Scientist: The landmark of this site is the serine in the Asp-Ser-Leu motif of acyl carrier protein, which normally bears the phosphopantetheine arm. Our binder is an antibody Fv, numbered sequentially along each chain.

The target is: MNEQEIFEKVQTIISEQLGVDKSQVTKDANFANDLGADSLDTVELVMAIEEAFNIEIPDDAAEQISNLQQAVDFISQKVAA

The starting design is: VH: QVQLVQSGAEVKKPGSSVKVSCKASGGTSDLELISWVRQAPGQGLEWMGWIILRSGLPNYAQKFQGRVIITADESSNTAYMELNSLKSEDTAVYYCAKMEFDFNPDGLIPSIKGLDIWGQGTMVTVSS VL: DIVLTQTPLSLPVSLGDQASISCRSSQSDLDDDGSSSFHWYLQKPGQSPKLLIYKVSNRASGVPDRFSGSGSGTDFTLKISRVEAEDLGVYFCSQHYSIRSLTFGAGTKLELK

This is the structural model for those sequences.
């Protein structure tokens, strides 16, 4: 799965989980400040991403992922390994 | 301040099931992630899984996958833990506990502060 | 799966002693800050466990400053500078690698000689 496919899949997951239009889910949109995610929204979001890509995101990494592009970068490294 | 109140003690026969309730009350927060932890007599703590009360989304420890069902009733702010096919080794105190968080606008998860609030425990005895 | 190994399993003390409890994590692949997911609990006789230290070194509300936590990577320590009678009980470490998993150590019983 190439980076563009990962990007589109993660963008869809974010749109669905946070209840926002895909056009609002830009690469730099902050989950909390721009998309309105609360703490439980982010827990549910990380679980949806883990399920979709069959990966486990360490808490240290998840604490540093605040937008779509950062999530895509992390996932791309994990699935390429 | 949140309090977790659990259902009363139960005595069960081997092969049966038990369902323990955990009601969250007195809370001023919508952020309810409830873990279930058991402790056999004289033994340590064993995490069983958790649930997000708001969504009903559960997560299970691998050891209990297929035997435990964790559910929630958001309208009553109550979590339930059901353990099936009971054996004498399942005799334990079953606790519910709330995971504590700080808001983290820079991350995909909140800042996790551990299990801060615990229920009083529910003794489940499995004997013939 | 993370395995947490606590030592000692039993720690007999006199009141006023300094006490030190160790916890070692089997998780060797943690990134540099995996320690942020490490916590300590105290269970007094007949009571539910209570959070004592969160994120390695932060005292929970109401916890006296005679308790301190330290460590990083795979090795973590809880110290009590002067043991009081109310400190007796079983101490459990815990760690989670991700939000999906949580593990406890086997416990260290702090008891009078």
């Amino acid at each position: 799965m190439n980076e563009q496919e990962i990007f589109e899949k993660v963008q869809t997951i974010i749109s669905e989980q946070l209840g926002v239009d895909k056009s609002q889910v830009t690469k730099d949109a902050n989950f909390a400040n721009d998309l309105g995610a609360d703490s439980l929204d982010t827990v549910e979001l990380v679980m949806a991403i883990e399920e979709a890509f069959n990966i486990e995101i360490p808490d240290d990494a998840a604490e540093q992922i605040s937008n779509l592009q950062q999530a895509v970068d992390f996932i791309s490294q994990k699935v390429a390994a | 301040q949140v309090q977790l109140v659990q259902s009363g003690a139960e005595v069960k026969k081997p092969g049966s099931s038990v369902k323990v309730s955990c009601k969250a009350s007195g809370g001023t927060s919508d952020l309810e992630l409830i873990s279930w932890v058991r402790q056999a007599p004289g033994q340590g703590l064993e995490w069983m899984g958790w649930i997000i009360l708001r969504s009903g989304l559960p997560n299970y420890a691998q050891k209990f996958q297929g035997r435990v069902i964790i559910t929630a009733d958001e309208s009553s702010n109550t979590a339930y833990m059901e353990l099936n096919s009971l054996k004498s080794e399942d005799t334990a105190v079953y606790y519910c506990a709330k995971m504590e968080f700080d808001f983290n606008p820079d991350g995909l998860i909140p800042s996790i502060k551990g299990l801060d609030i615990w229920g009083q425990g529910t003794m489940v005895t499995v004997s013939s | 799966d993370i395995v947490l190994t606590q030592t000692p399993l039993s720690l007999p003390v006199s009141l006023g002693d300094q006490a030190s409890i160790s916890c070692r994590s089997s998780q060797s692949d943690l990134d540099d800050d995996g320690s942020s997911s490490f916590h300590w609990y105290l269970q007094k006789p007949g009571q539910s466990p209570k959070l004592l230290i969160y994120k390695v070194s932060n005292r929970a509300s109401g916890v006296p400053d005679r308790f301190s936590g330290s460590g990083s990577g795979t090795d973590f320590t809880l110290k009590i500078s002067r043991v009081e009678a109310e400190d007796l009980g079983v101490y459990f470490c815990s760690q989670h690698y991700s939000i999906r998993s949580l593990t406890f150590g086997a416990g260290t019983k702090l008891e009078l000689k």

Colleague: All structures here are predicted, and every change in binding is a model's assessment of them rather than a measurement. Each step modifies the incumbent, the best design so far, and carries forward only if favored.

Scientist: What comes of heavy-chain Phe101Leu and Asp106Ile?

Colleague: The calculation strongly disfavors them. Both positions only graze the target, before and after. Nearby, heavy-chain Phe103 and Pro105 lose their contacts with target Ala32 and Asn30, so the CDR-H3 loop may sit differently.

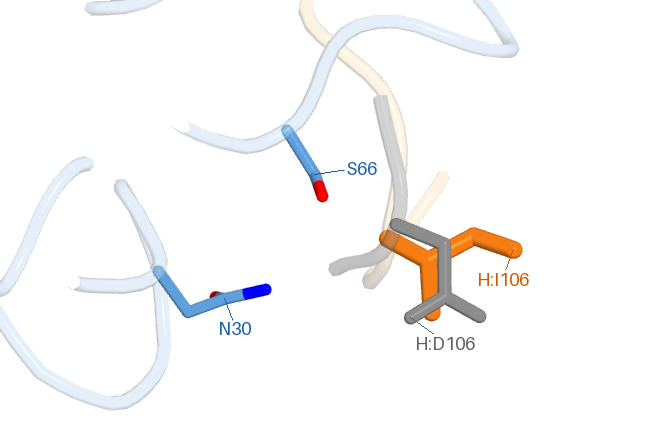
Heavy-chain Asp106Ile near target Asn30 and Ser66, with the old side chain gray, the new one orange and target residues blue. In every panel, a dashed line is a polar contact in that particular model; the discussion ignores those that don't recur across predictions.

Scientist: And heavy-chain Asp30Ser, Asp106Ile and Ile109His?

Colleague: These are favored and become the incumbent. Ile106 now packs against target Glu63, while His109 gives up target Val46 but hydrogen-bonds to Asp59. Position 30 stays out of contact. Removing an acid and adding a donor plausibly suits this acidic patch, though the credit cannot be divided.

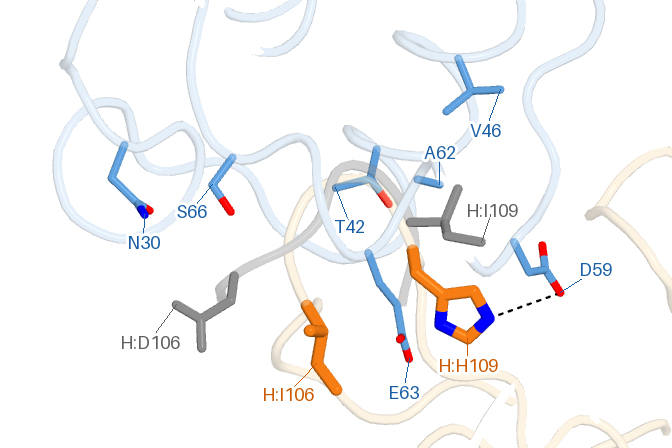
Heavy-chain Ile109His and Asp106Ile with target Val46, Asp59, Ala62 and Glu63.

Scientist: How about heavy-chain His109Arg with light-chain Asp32Ser?

Colleague: The calculation is indifferent. Arg109 trades the hydrogen bond to target Asp59 for a salt bridge to Glu63, which Ser32 also reaches. Light-chain His96 and Ser98 lose hydrogen bonds, perhaps cancelling the gains.

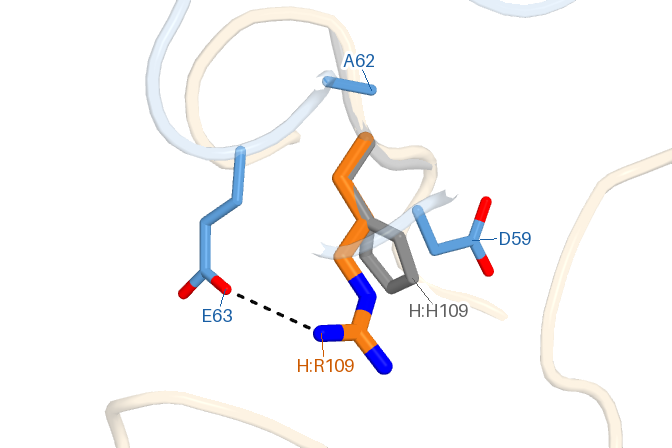
Heavy-chain His109Arg beside target Asp59, Ala62 and Glu63.

Scientist: Heavy-chain Phe101Leu with light-chain His96Ser?

Colleague: That pair is favored, so it is kept. Leu101 lies against target Ser39 and Leu40, where phenylalanine met Ser39 and Val43. Ser96 drops the hydrogen bond to target Asp59, while light-chain Tyr97 gains one to Glu63. These exchanges do not clearly explain the improvement.

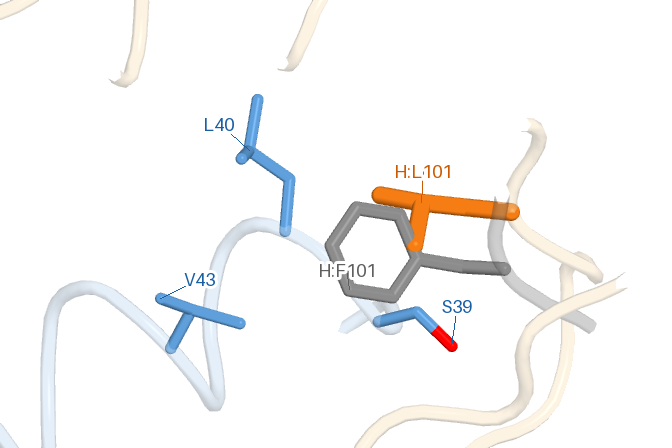
Heavy-chain Phe101Leu with target Ser39, Leu40 and Val43.

Scientist: What about heavy-chain Glu32Val and His109Glu?

Colleague: They are heavily disfavored. Val32 loses the packing on target Leu40. Glu109 replaces a hydrogen bond with a negative charge beside target Asp59 and Glu63, making repulsion a likely contributor.

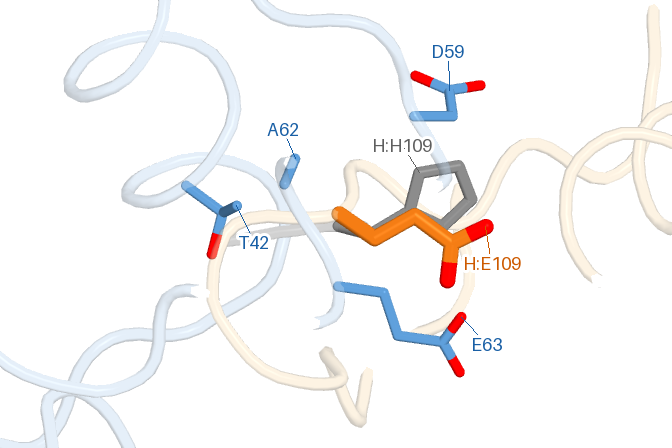
Heavy-chain His109Glu near target Asp59 and Glu63.

Scientist: Suppose heavy-chain Leu108Ile comes with light-chain Asp32Thr and Ser98Asp?

Colleague: The calculation disfavors that. Leu108 occupies a largely hydrophobic pocket of target Phe31, Thr42, Leu45, Val46, Ala62 and Ile65. Isoleucine, branching nearer the backbone, keeps the main-chain hydrogen bonds but misses Leu45. Thr32 relieves a repulsion with target Glu63 yet loses its bond to Gln64, and Asp98 brings like charge near target Asp59.

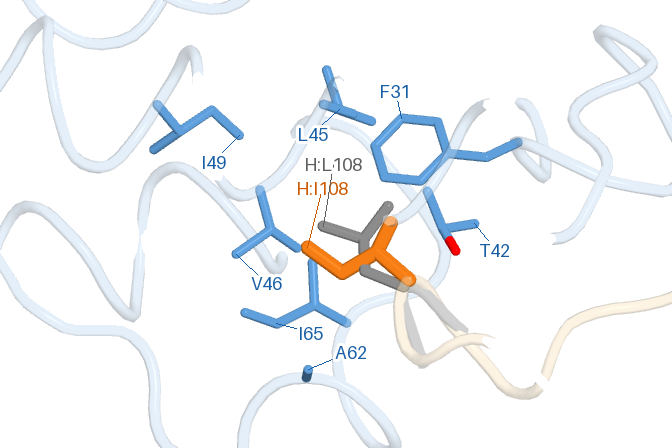
Heavy-chain Leu108Ile among target Phe31, Thr42, Leu45, Val46, Ala62 and Ile65.

Scientist: How do heavy-chain Asn104Thr, Ile106Met and Pro110Arg fare?

Colleague: They are disfavored by a wide margin. Thr104 loses a faint contact, Met106 only brushes target Glu63, and Arg110 keeps target Val43 but leaves Ser39. Heavy-chain Asp102 and Pro105 also release Ser39, suggesting that the proline at 110 may have helped shape the loop.

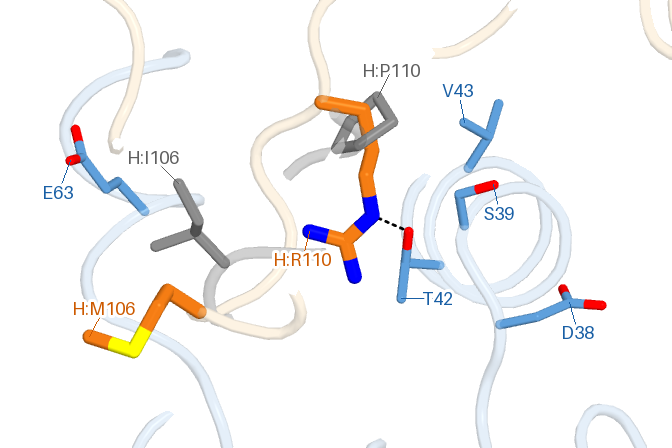
Heavy-chain Pro110Arg and Ile106Met with target Ser39, Val43 and Glu63.

Scientist: And heavy-chain Gly107Tyr with Leu108Tyr?

Colleague: The calculation strongly disfavors both together. Tyr107 scarcely meets the target, and Tyr108 lies outside the pocket, against target Ala32 and Asn33. The backbone hydrogen bonds to target Ala62 and Ile65 vanish. Two rings are probably too bulky here.

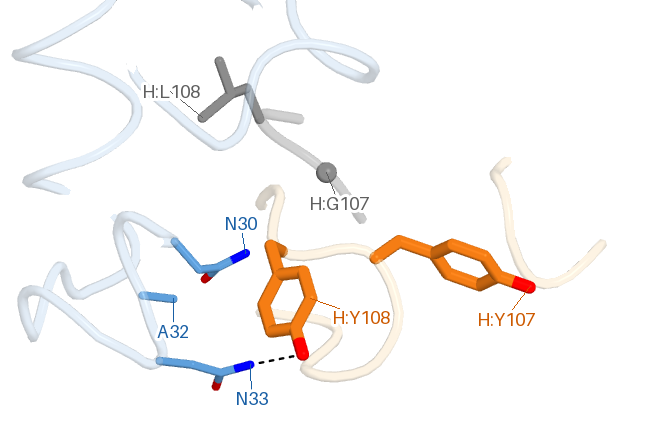
Heavy-chain Leu108Tyr and Gly107Tyr near target Asn30, Ala32 and Asn33, with the old binder laid onto the new pose.

Scientist: What happens with heavy-chain Asp102Ser, Pro105Ser and Gly107Phe?

Colleague: This step is sharply disfavored. Phe107 gains packing on target Glu63, Ile65 and Ser66, but position 102 loses its backbone bond to target Ser39. Ser105 gives up nearly all of proline's contact with target Ala32, Asp38, Ser39 and Thr42, which may outweigh the gain.

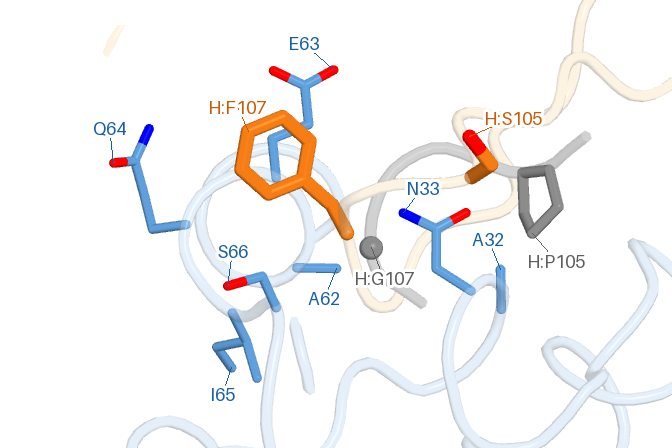
Heavy-chain Gly107Phe and Pro105Ser with target Ala32, Glu63, Ile65 and Ser66.

Scientist: Heavy-chain Ile52Thr and Pro58Val, plus light-chain Ser98Thr?

Colleague: Disfavored by the calculation. In CDR-H2, the smaller Thr52 keeps target Leu40 but loses Glu44, and heavy-chain Arg54 shifts a salt bridge from Glu44 to Asp38. The other replacements remain peripheral, so thinner packing at 52 is a possible cause.

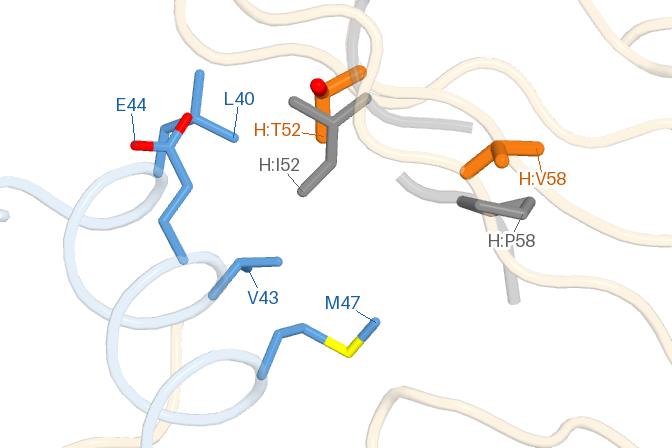
Heavy-chain Ile52Thr and Pro58Val with target Leu40, Glu44 and Met47.

Scientist: What of heavy-chain Phe103Gln with light-chain Ser98Asn?

Colleague: They are neither favored nor disfavored. Position 103 loses a backbone hydrogen bond to target Ser39, and Asn98 skims target Asp59 as serine did. The aromatic ring seems dispensable.

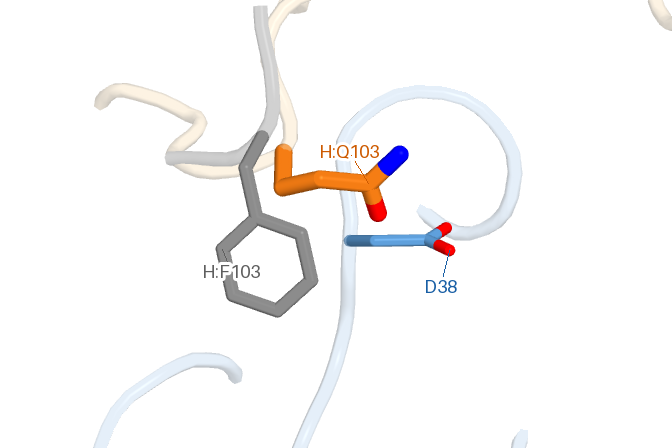
Heavy-chain Phe103Gln near target Asp38.

Scientist: And heavy-chain Arg54Trp with Pro58Ile?

Colleague: The calculation sees little difference. Tryptophan gives up target Leu40 and the salt bridges to Asp41 and Glu44, resting against Glu44 instead, while position 58 stays marginal. Perhaps those bridges contribute little, or the new packing compensates.

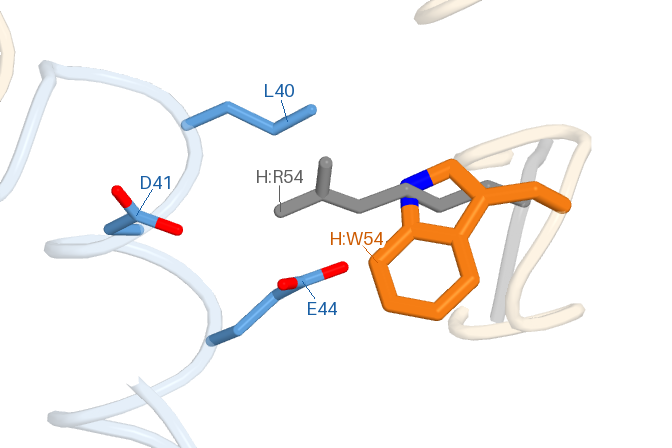
Heavy-chain Arg54Trp beside target Leu40, Asp41 and Glu44.

Scientist: How about heavy-chain Trp50Ile and Ser55Lys with light-chain Ser98Leu?

Colleague: That combination is strongly disfavored. Ile50 loses tryptophan's packing on target Val43 and Met47, although Leu98 picks up Val43. Lys55 hydrogen-bonds to target Gln17 in place of Glu44, and heavy-chain Ile52 and Arg54 release Leu40. Uncovering this hydrophobic face is probably costly.

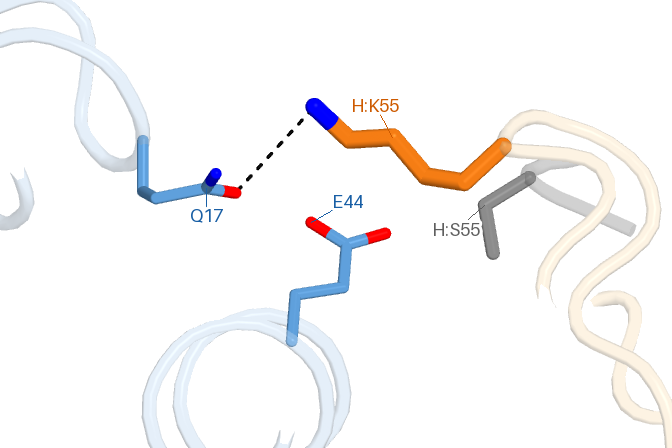
Heavy-chain Ser55Lys with target Gln17 and Glu44.

Scientist: Heavy-chain Phe103Gly and Pro105Ile, with light-chain Arg100Thr?

Colleague: The calculation disfavors them. Gly103 loses the backbone bond to target Ser39, and Ile105 keeps proline's partners except target Ala32. Thr100 forfeits the salt bridge to target Glu50, plausibly part of the cost.

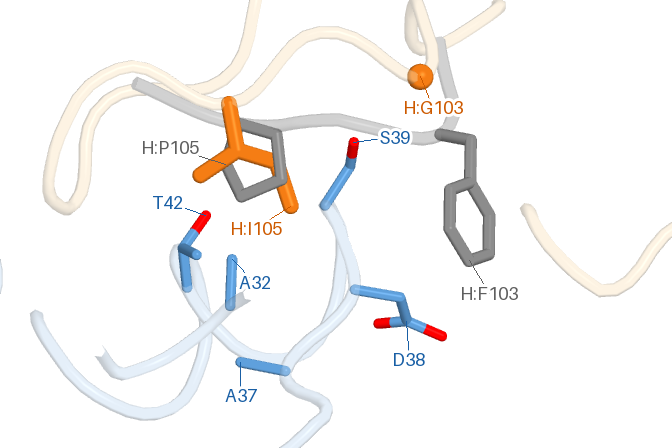
Heavy-chain Pro105Ile and Phe103Gly with target Ala32, Asp38, Ser39 and Thr42.

Scientist: What about heavy-chain Leu101Phe, Phe103Gly and His109Arg?

Colleague: They are favored and form the new incumbent. Phe101 keeps target Ser39 and Leu40, while Gly103 again loses its backbone bond. Arg109 leaves target Asp59 and Ala62 and forms a salt bridge with Glu63, and light-chain Ser98 takes over hydrogen bonding to Asp59. Arginine appeared earlier in a neutral step, so any benefit may depend on its surroundings.

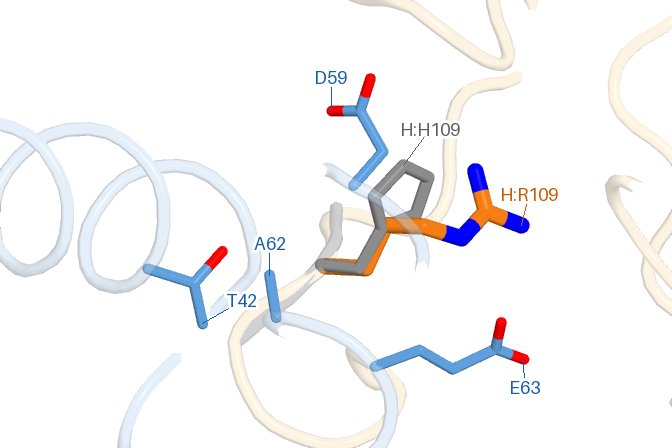
Heavy-chain His109Arg near target Asp59, Ala62 and Glu63.

Scientist: And heavy-chain Arg109Phe and Ser111Gly with light-chain Asp33Phe?

Colleague: This set is disfavored. Phe109 packs on target Asp59, Ala62 and Glu63 but cannot form the salt bridge, and Gly111 loses a backbone bond to target Ser39. Phe33 removes a repulsion with Glu63 without making contact, apparently too little to compensate.

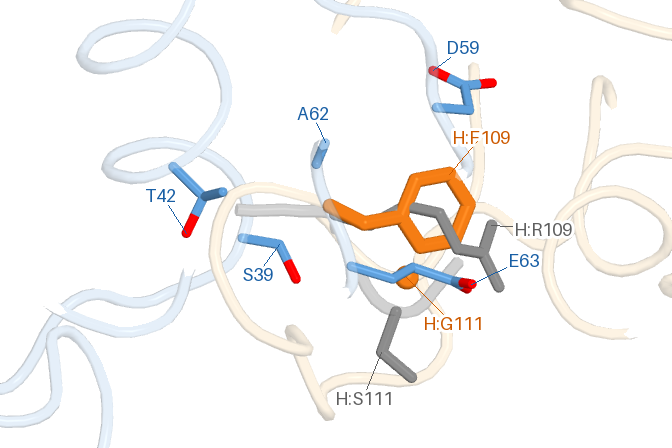
Heavy-chain Arg109Phe and Ser111Gly with target Ser39, Asp59, Ala62 and Glu63.

Scientist: Heavy-chain Leu57Tyr with light-chain Tyr97Trp?

Colleague: The calculation has no real preference. Tyr57 keeps target Met47 and adds Ala48, while Trp97, like tyrosine, only grazes the target. Extra bulk seems tolerated here without reward.

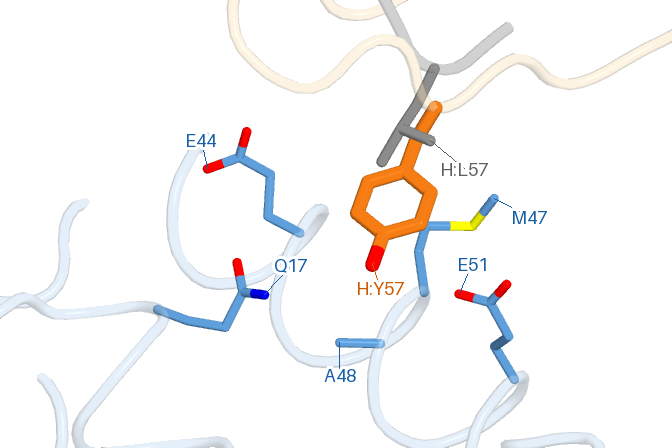
Heavy-chain Leu57Tyr beside target Met47 and Ala48.

Scientist: Which design comes out best?

Colleague: The incumbent, carrying heavy-chain Asp30Ser, Phe103Gly, Asp106Ile and Ile109Arg with light-chain His96Ser. The calculation favors it strongly over the start and is confident in its interface.

Its sequence is: VH: QVQLVQSGAEVKKPGSSVKVSCKASGGTSSLELISWVRQAPGQGLEWMGWIILRSGLPNYAQKFQGRVIITADESSNTAYMELNSLKSEDTAVYYCAKMEFDGNPIGLRPSIKGLDIWGQGTMVTVSS VL: DIVLTQTPLSLPVSLGDQASISCRSSQSDLDDDGSSSFHWYLQKPGQSPKLLIYKVSNRASGVPDRFSGSGSGTDFTLKISRVEAEDLGVYFCSQSYSIRSLTFGAGTKLELK

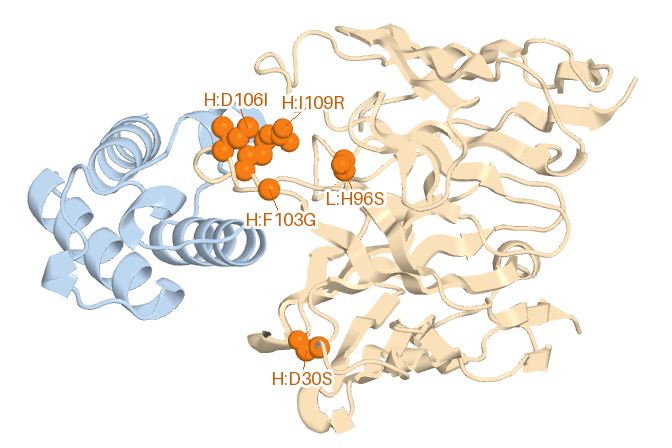
The final complex, with the target pale blue, the binder pale orange and side chains that differ from the start as orange spheres.

Scientist: So what does this target want from a binder?

Colleague: Every step combines replacements, so individual roles are inferred. The predictions favor leucine at heavy-chain 108, filling the pocket around target Phe31, Leu45 and Ile65, with glycine at heavy-chain 107 and prolines at 105 and 110. They favor hydrophobic cover for target Leu40, Val43 and Met47, notably from heavy-chain Trp50 and Ile52. For the target's acids, they favor histidine or arginine at heavy-chain 109, near Asp59 and Glu63, and arginine at light-chain 100, facing Glu50. They weigh against adding negative charge near Asp59, putting aromatic bulk at heavy-chain 107 and 108, or shrinking the side chains that cover the hydrophobic face.